# Designing a minibinder against RsmD

Our target is 16S rRNA (guanine(966)-N(2))-methyltransferase RsmD, from a Paracoccaceae bacterium.

Target sequence: MRISAGKFKGLKLHTPNPQKDKKTLRPTSGRIRESMFDILIHGPLGNLIVDSSVLDLFAGTGALGMEALSRGAKSATFIEKNKYNLSLLEINLSKAQAIDNSTVWHADATRLPPNKGHSHDLVFLDPPYRENLIEDGILSALNGGWLANECVLVIESGAPVPSSSHWSEQFARRYGTTYITLGVIEHH

Starting binder: MKLEPVEIPDSDEPVQIKIYRDGNNSFFVRPDPKDPNKLIATHYIFDEETGELKLIEILEIER

Folding the sequences together gives this model.
């Protein structure tokens, strides 16, 4: 898997072994990631990447947050629960020399602590397995103060994302068995 | 040094990893879950010529 554009273009990321690991998060395909970033840069909400404060809520190897940094995001915060994925993230951040603009949490995205730092205006949600982590992750980040007013959510899922009172859907598109959904957070 | 699996400790509590850079050296620092007076750091060095990253060591540091 390689960063597709920007200052890290062509950088090869360390990823899990997909042939033998039935229990780990499968990486987002390069084509899906490229389509996602086309929407984020050229889509109906304008360029959401440049100068953004990114939260990669289910970071894995960091592919999404690192692509955003490569394409002009101001900063990225990476949340990862799995220690094996965290080691891959550390390797990838070091290879890109992207650590000056990065924050890393070893944490469960569905049970985040109160945020004592800056809030985030763009959030990636690519959880392993199921969409019930999507709502739990959004609520965790919202209740912990991680999300700025009108934060944009970028959700990758294997099924349509159920409606929620905590965000409003702006865009949804299917790419084979994958859905990309954009939402805007609703603070109540 | 050969590239080896990194042994980051398990953590039941949310932990912010402190990140430090000195040239091509990167350090990722967290509390030792077994000893509140110690920190654990993973230390990586990037080789610009080969594009390879080496894990140098896992360090225990007194607080």
């Amino acid at each position: 898997m390689r960063i597709s554009a920007g200052k890290f273009k062509g950088l090869k990321l360390h990823t899990p072994n997909p042939q033998k690991d039935k229990k780990t998060l499968r990486p987002t395909s390069g084509r899906i990631r490229e389509s996602m970033f086309d929407i984020l840069i050229h889509g109906p909400l304008g360029n959401l990447i440049v100068d953004s404060s990114v939260l990669d809520l289910f970071a894995g190897t960091g592919a999404l947050g690192m692509e955003a940094l490569s394409r002009g995001a101001k900063s990225a915060t990476f949340i990862e629960k799995n220690k094996y994925n965290l080691s891959l993230l550390e390797i990838n951040l070091s290879k890109a020399q992207a650590i000056d603009n990065s924050t890393v949490w070893h944490a469960d995205a569905t049970r985040l602590p109160p945020n004592k730092g800056h809030s985030h205006d763009l959030v990636f949600l690519d959880p392993p397995y199921r969409e019930n982590l999507i709502e739990d992750g959004i609520l965790s980040a919202l209740n912990g103060g991680w999300l700025a007013n009108e934060c944009v959510l970028v959700i990758e899922s294997g099924a349509p994302v159920p409606s929620s009172s905590h965000w409003s859907e702006q865009f949804a598109r299917r790419y084979g068995t994958t859905y990309i959904t954009l939402g805007v957070i609703e603070h109540h | 040094m050969k590239l080896e699996p990194v042994e980051i400790p398990d953590s039941d509590e949310p932990v912010q990893i402190k990140i430090y850079r000195d040239g091509n050296n990167s350090f990722f620092v967290r509390p030792d879950p077994k000893d509140p007076n110690k920190l654990i750091a993973t230390h990586y060095i990037f080789d610009e010529e080969t594009g390879e990253l080496k894990l140098i060591e896992i360090l225990e540091i007194e607080r």

Every structure and outcome here is computed, with no measurement behind it.

## The strand at target His106 and the neighboring helix

We begin with three binder mutations: isoleucine in place of Pro14, phenylalanine in place of Val15 and proline in place of Ile19. This variant looks like a far worse binder than the start, our incumbent, in the prediction. Ile14 and Phe15 add packing against target Ala107 and His106, but position 19 loses target Val104. Proline, lacking an amide hydrogen, may disturb the binder's first strand.

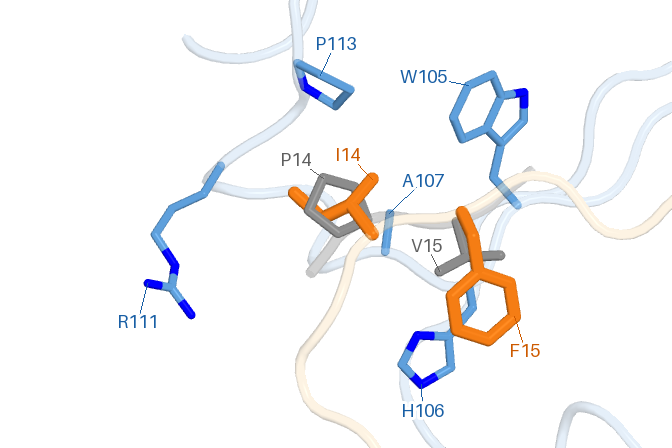
Isoleucine in place of Pro14 and phenylalanine in place of Val15, old side chains gray and new orange, with target Trp105, His106 and Pro113 in blue. Only one of the repeated predictions is pictured each time, with dashes for its possible hydrogen bonds; a bond that most other predictions lack is treated as absent in the text.

Arginine in place of Ile8, isoleucine in place of Val15 and valine in place of Ile17 make predicted binding weaker. Position 8 trades packing against target Ser87 for a salt bridge to target Glu90, whose hydrogen bonds with binder Thr42 and Tyr44 disappear. A new charge pair, then, need not bring a net gain.

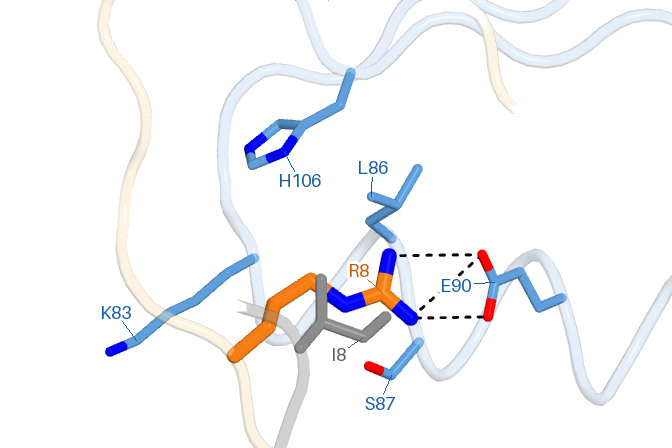
Arginine in place of Ile8, with target Lys83, Leu86, Ser87 and Glu90.

With isoleucine in place of Val6, glutamate in place of Val15 and aspartate in place of Tyr20, modelled binding is much weaker. Glu15 keeps the backbone hydrogen bond to target His106, Ile6 gains one to target Ser87, and binder Ile8 slips off target Lys83. These modest changes hardly explain the drop.

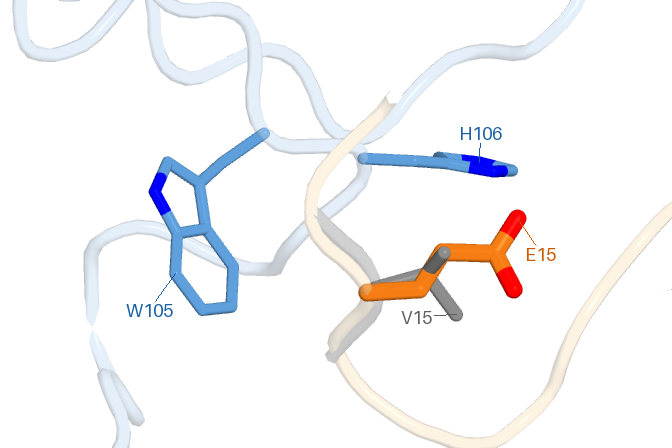
Glutamate in place of Val15, with target Trp105 and His106.

Now, when it comes to glutamate in place of Arg30, asparagine in place of Tyr44 and isoleucine in place of Leu53, predicted binding gets much worse. No reliable placement emerges, so we reason from the incumbent. There, Arg30 and Tyr44 engage target Glu90, while Leu53 covers target Ile91, Ser94 and Lys95. Glutamate would plausibly turn attraction into repulsion, and asparagine offers less surface than tyrosine.

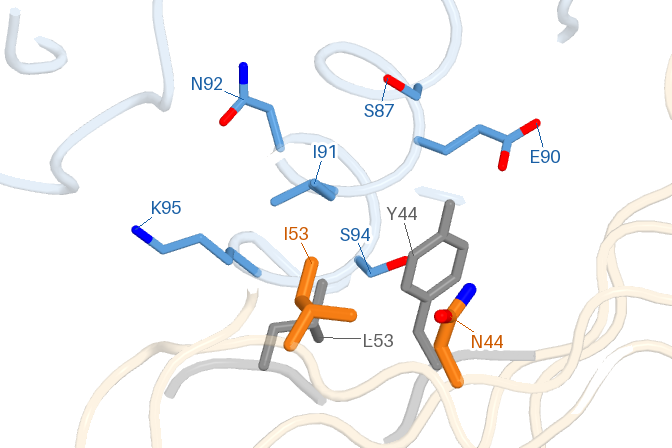
Isoleucine in place of Leu53 and asparagine in place of Tyr44, overlaid on the incumbent's pose, with target Glu90, Ile91 and Lys95.

## Around target Ile99

Computationally, the binder carrying proline in place of Gln16, alanine in place of Ile19 and glutamine in place of Arg63 binds far less favorably than the incumbent. Position 16 loses target Thr103, position 19 loses target Val104, and position 63 makes no lasting contact either way. Thinner coverage of the target strand may contribute.

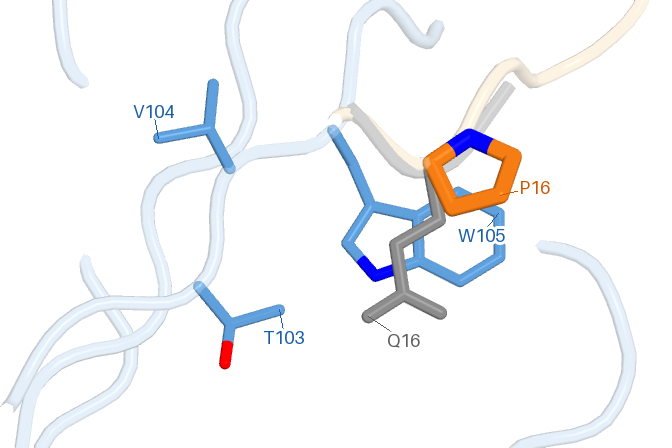
Proline in place of Gln16, with target Thr103, Val104 and Trp105.

The variant with glutamate in place of Lys2, serine in place of Val15 and asparagine in place of Ile19 looks like a better binder in the prediction, and becomes the incumbent. Position 2, previously unengaged, pairs with target Lys12 and rests against target His14. Ser15 preserves the backbone bond to target His106. Asn19 gives up target Val104 but keeps Ile99 and hydrogen-bonds to the target backbone at Ser102, perhaps a compensation that proline and alanine cannot offer. We cannot divide the credit. Binder Thr42 and Tyr44 again lose their bonds to target Glu90, so those seem dispensable.

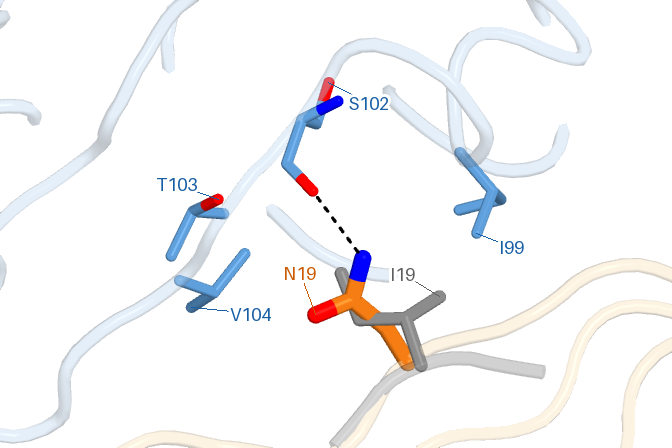
Asparagine in place of Ile19, with target Ile99, Ser102 and Val104.

Asparagine in place of Asp10, valine in place of Ser26 and lysine in place of Phe28 make expected binding much weaker. The binder's placement becomes uncertain. In the incumbent, Asp10 pairs with target Lys83, Ser26 hydrogen-bonds to target Ser94, and Phe28 lies against target Glu90 and Ile99. Losing the charge, the hydroxyl or the ring could each hurt.

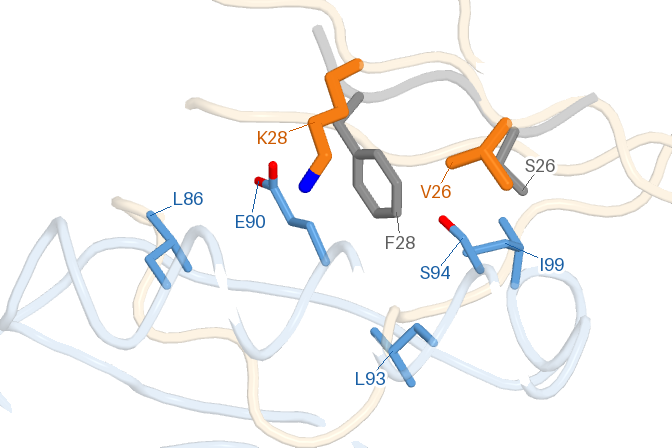
Lysine in place of Phe28 and valine in place of Ser26, overlaid on the incumbent's pose, with target Glu90, Ser94 and Ile99.

With phenylalanine in place of Leu3, glutamine in place of Asp10 and leucine in place of Arg21, computed binding is far weaker. The binder shifts, and position 3 releases target His14 and Ile91. Positions 10 and 21 lose their salt bridges to target Lys83 and Asp100. Binder Glu7 picks up that lysine, apparently without making up the difference.

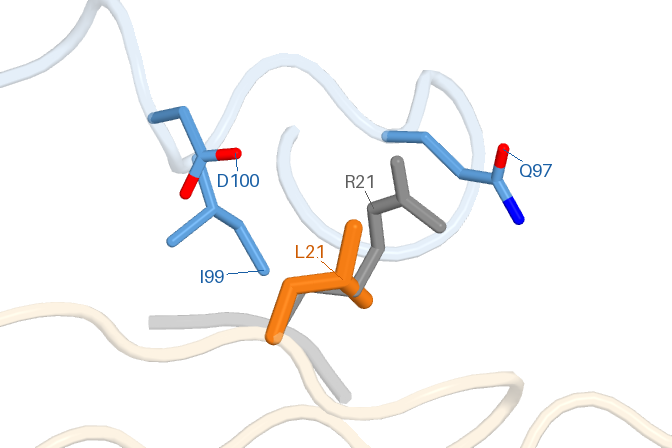
Leucine in place of Arg21, the old binder overlaid on the new pose, with target Gln97, Ile99 and Asp100.

## The binder's long opening loop and first strand

Now, when it comes to asparagine in place of Pro9, tryptophan in place of Ser15 and phenylalanine in place of Ile17, predicted binding gets far worse. We get no trustworthy arrangement. The incumbent's Pro9 only grazes the target, but positions 15 and 17 pair backbone to backbone with target His106 and Val104. Bulky rings might crowd that pairing.

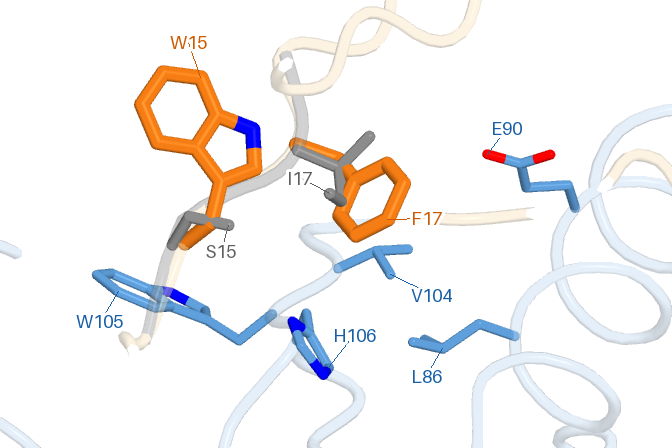
Phenylalanine in place of Ile17 and tryptophan in place of Ser15, with target Leu86, Val104 and His106.

Computationally, the binder carrying histidine in place of Glu2 and asparagine in place of both Asp10 and Arg21 binds much less favorably. Its position is unresolved. The original residues form salt bridges with target Lys12, Lys83 and Asp100, respectively, so lost charge complementarity is a reasonable guess.

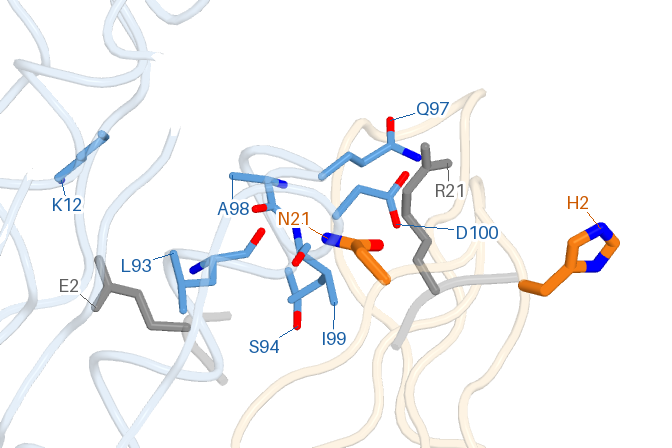
Asparagine in place of Arg21 and histidine in place of Glu2, overlaid on the incumbent's pose, with target Lys12, Gln97 and Asp100.

The variant with histidine in place of Pro5, methionine in place of Arg21 and threonine in place of Arg30 looks like a far worse binder when modelled. Again it cannot be placed reliably. The incumbent's Pro5 sits against target Tyr84 and Leu88, while the arginines pair with target Asp100 and Glu90. Losing those positive charges probably matters, though histidine could share the blame.

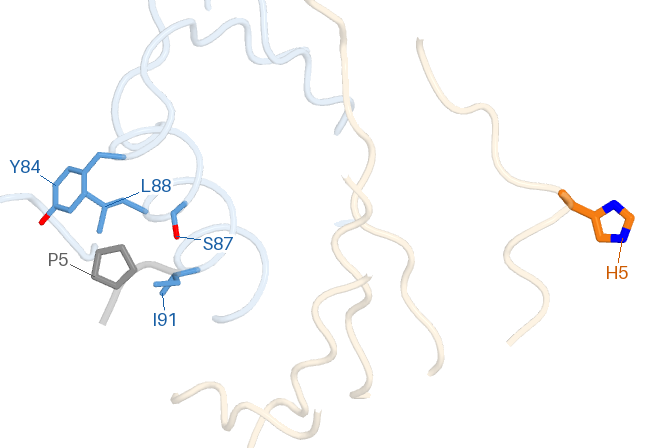
Histidine in place of Pro5, overlaid on the incumbent's pose, with target Tyr84 and Leu88.

Isoleucine in place of Glu2, phenylalanine in place of Glu13 and leucine in place of Ser15 make predicted binding weaker. Where Glu13 only brushes target His106, Phe13 contacts target Lys81, His106 and Ala107, and Leu15 keeps its backbone bond. But the bridge to target Lys12 goes, and binder Ile8 and Asp10 stop packing against target Lys83. Together, the losses may outweigh the ring's contribution.

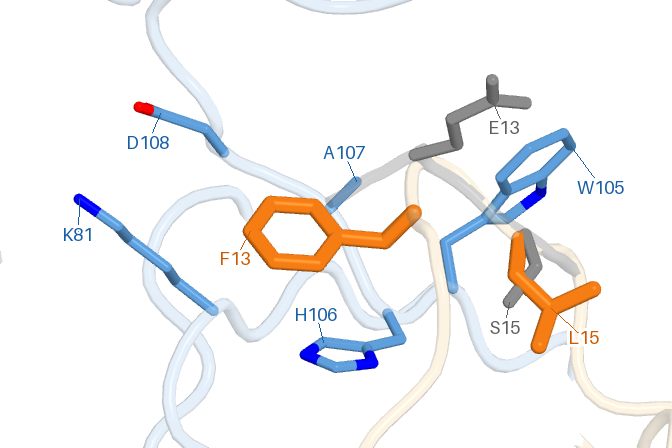
Leucine in place of Ser15 and phenylalanine in place of Glu13, with target Lys81, His106 and Ala107.

With leucine in place of both Pro5 and Ile8, and isoleucine in place of Ser15, expected binding is about the same, so the incumbent stays. The leucines give up target Tyr84 and Lys83 but still cover that helix, and Ile15 retains the backbone bond. Binder Glu2 loses its bridge to target Lys12 here too, which suggests that bridge is not essential.

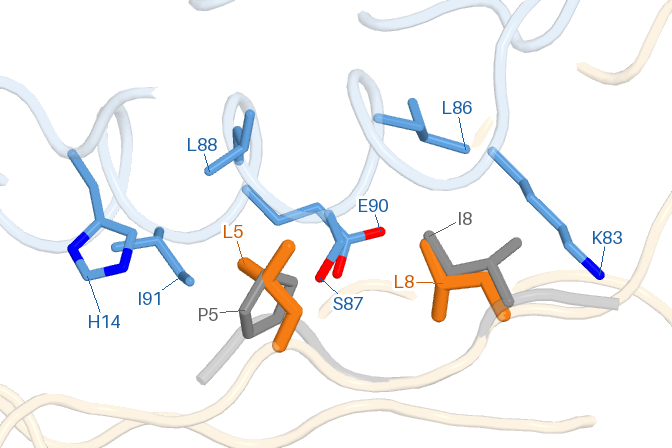
Leucine in place of both Ile8 and Pro5, with target Lys83, Leu86, Ser87 and Leu88.

Now, when it comes to glycine in place of Ser15, alanine in place of Asn19 and lysine in place of Thr50, modelled binding gets much worse. No dependable complex emerges. Thr50 has no stable contact to lose. Alanine, however, cannot reproduce the side-chain bond to target Ser102, and flexible glycine may loosen the pairing with target His106.

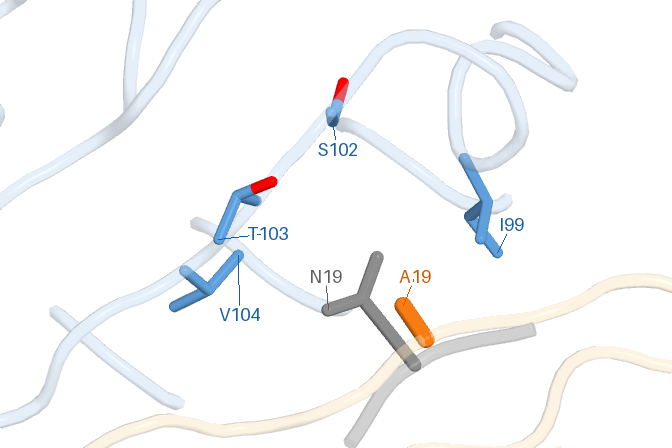
Alanine in place of Asn19, with target Ile99, Ser102 and Val104.

Computationally, the binder carrying isoleucine in place of Leu3, threonine in place of Ser11 and asparagine in place of Asp32 binds more favorably, and becomes the incumbent. Ile3 keeps the backbone bond to target His14 and the contact with target Ile91, and now also nestles against that histidine. Thr11 settles onto target His106, which serine only skims. Position 32 stays unengaged, so snugger packing is a likely explanation, though no mutation is tested alone.

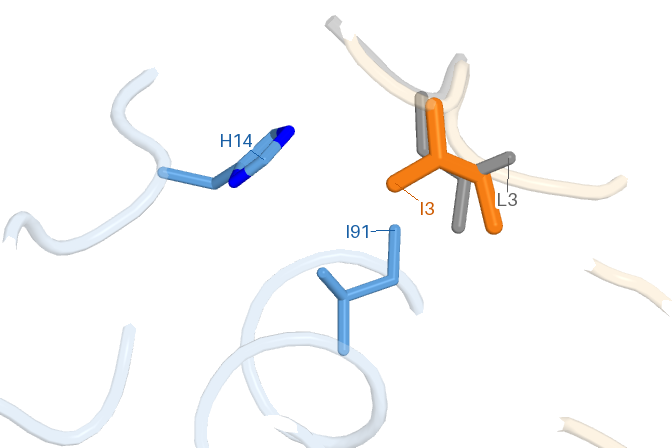
Isoleucine in place of Leu3, with target His14 and Ile91.

## The whole interface

That variant is our best overall, predicted to bind far better than the start. It carries forward Glu2, Ile3, Thr11, Ser15, Asn19 and Asn32.

Final binder: MEIEPVEIPDTDEPSQIKNYRDGNNSFFVRPNPKDPNKLIATHYIFDEETGELKLIEILEIER

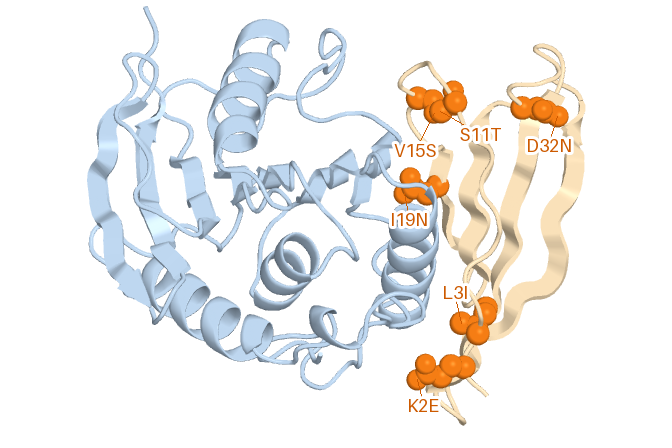
The final complex, target pale blue and binder pale orange, with side chains that differ from the start as orange spheres.

So what does this target want? Along its helix, the predictions favor nonpolar side chains at binder positions 3, 5, 8 and 53, with aromatic rings at 28 and 44. Along its strand, they favor backbone pairing through binder positions 15 and 17, with serine or isoleucine acceptable at 15 and isoleucine retained at 17. They also favor binder Thr11 against target His106, and polar side chains at 19 and 26 for hydrogen bonds to target Ser102 and Ser94.

The preferred designs all keep binder Asp10, Arg21 and Arg30 opposite target Lys83, Asp100 and Glu90; every variant replacing any of them fares far worse. Because the mutations come in groups, these lessons remain inferences. Still, the predictions argue against removing those charges, against proline or alanine at binder position 19, and against glycine or bulky rings where the two backbones pair.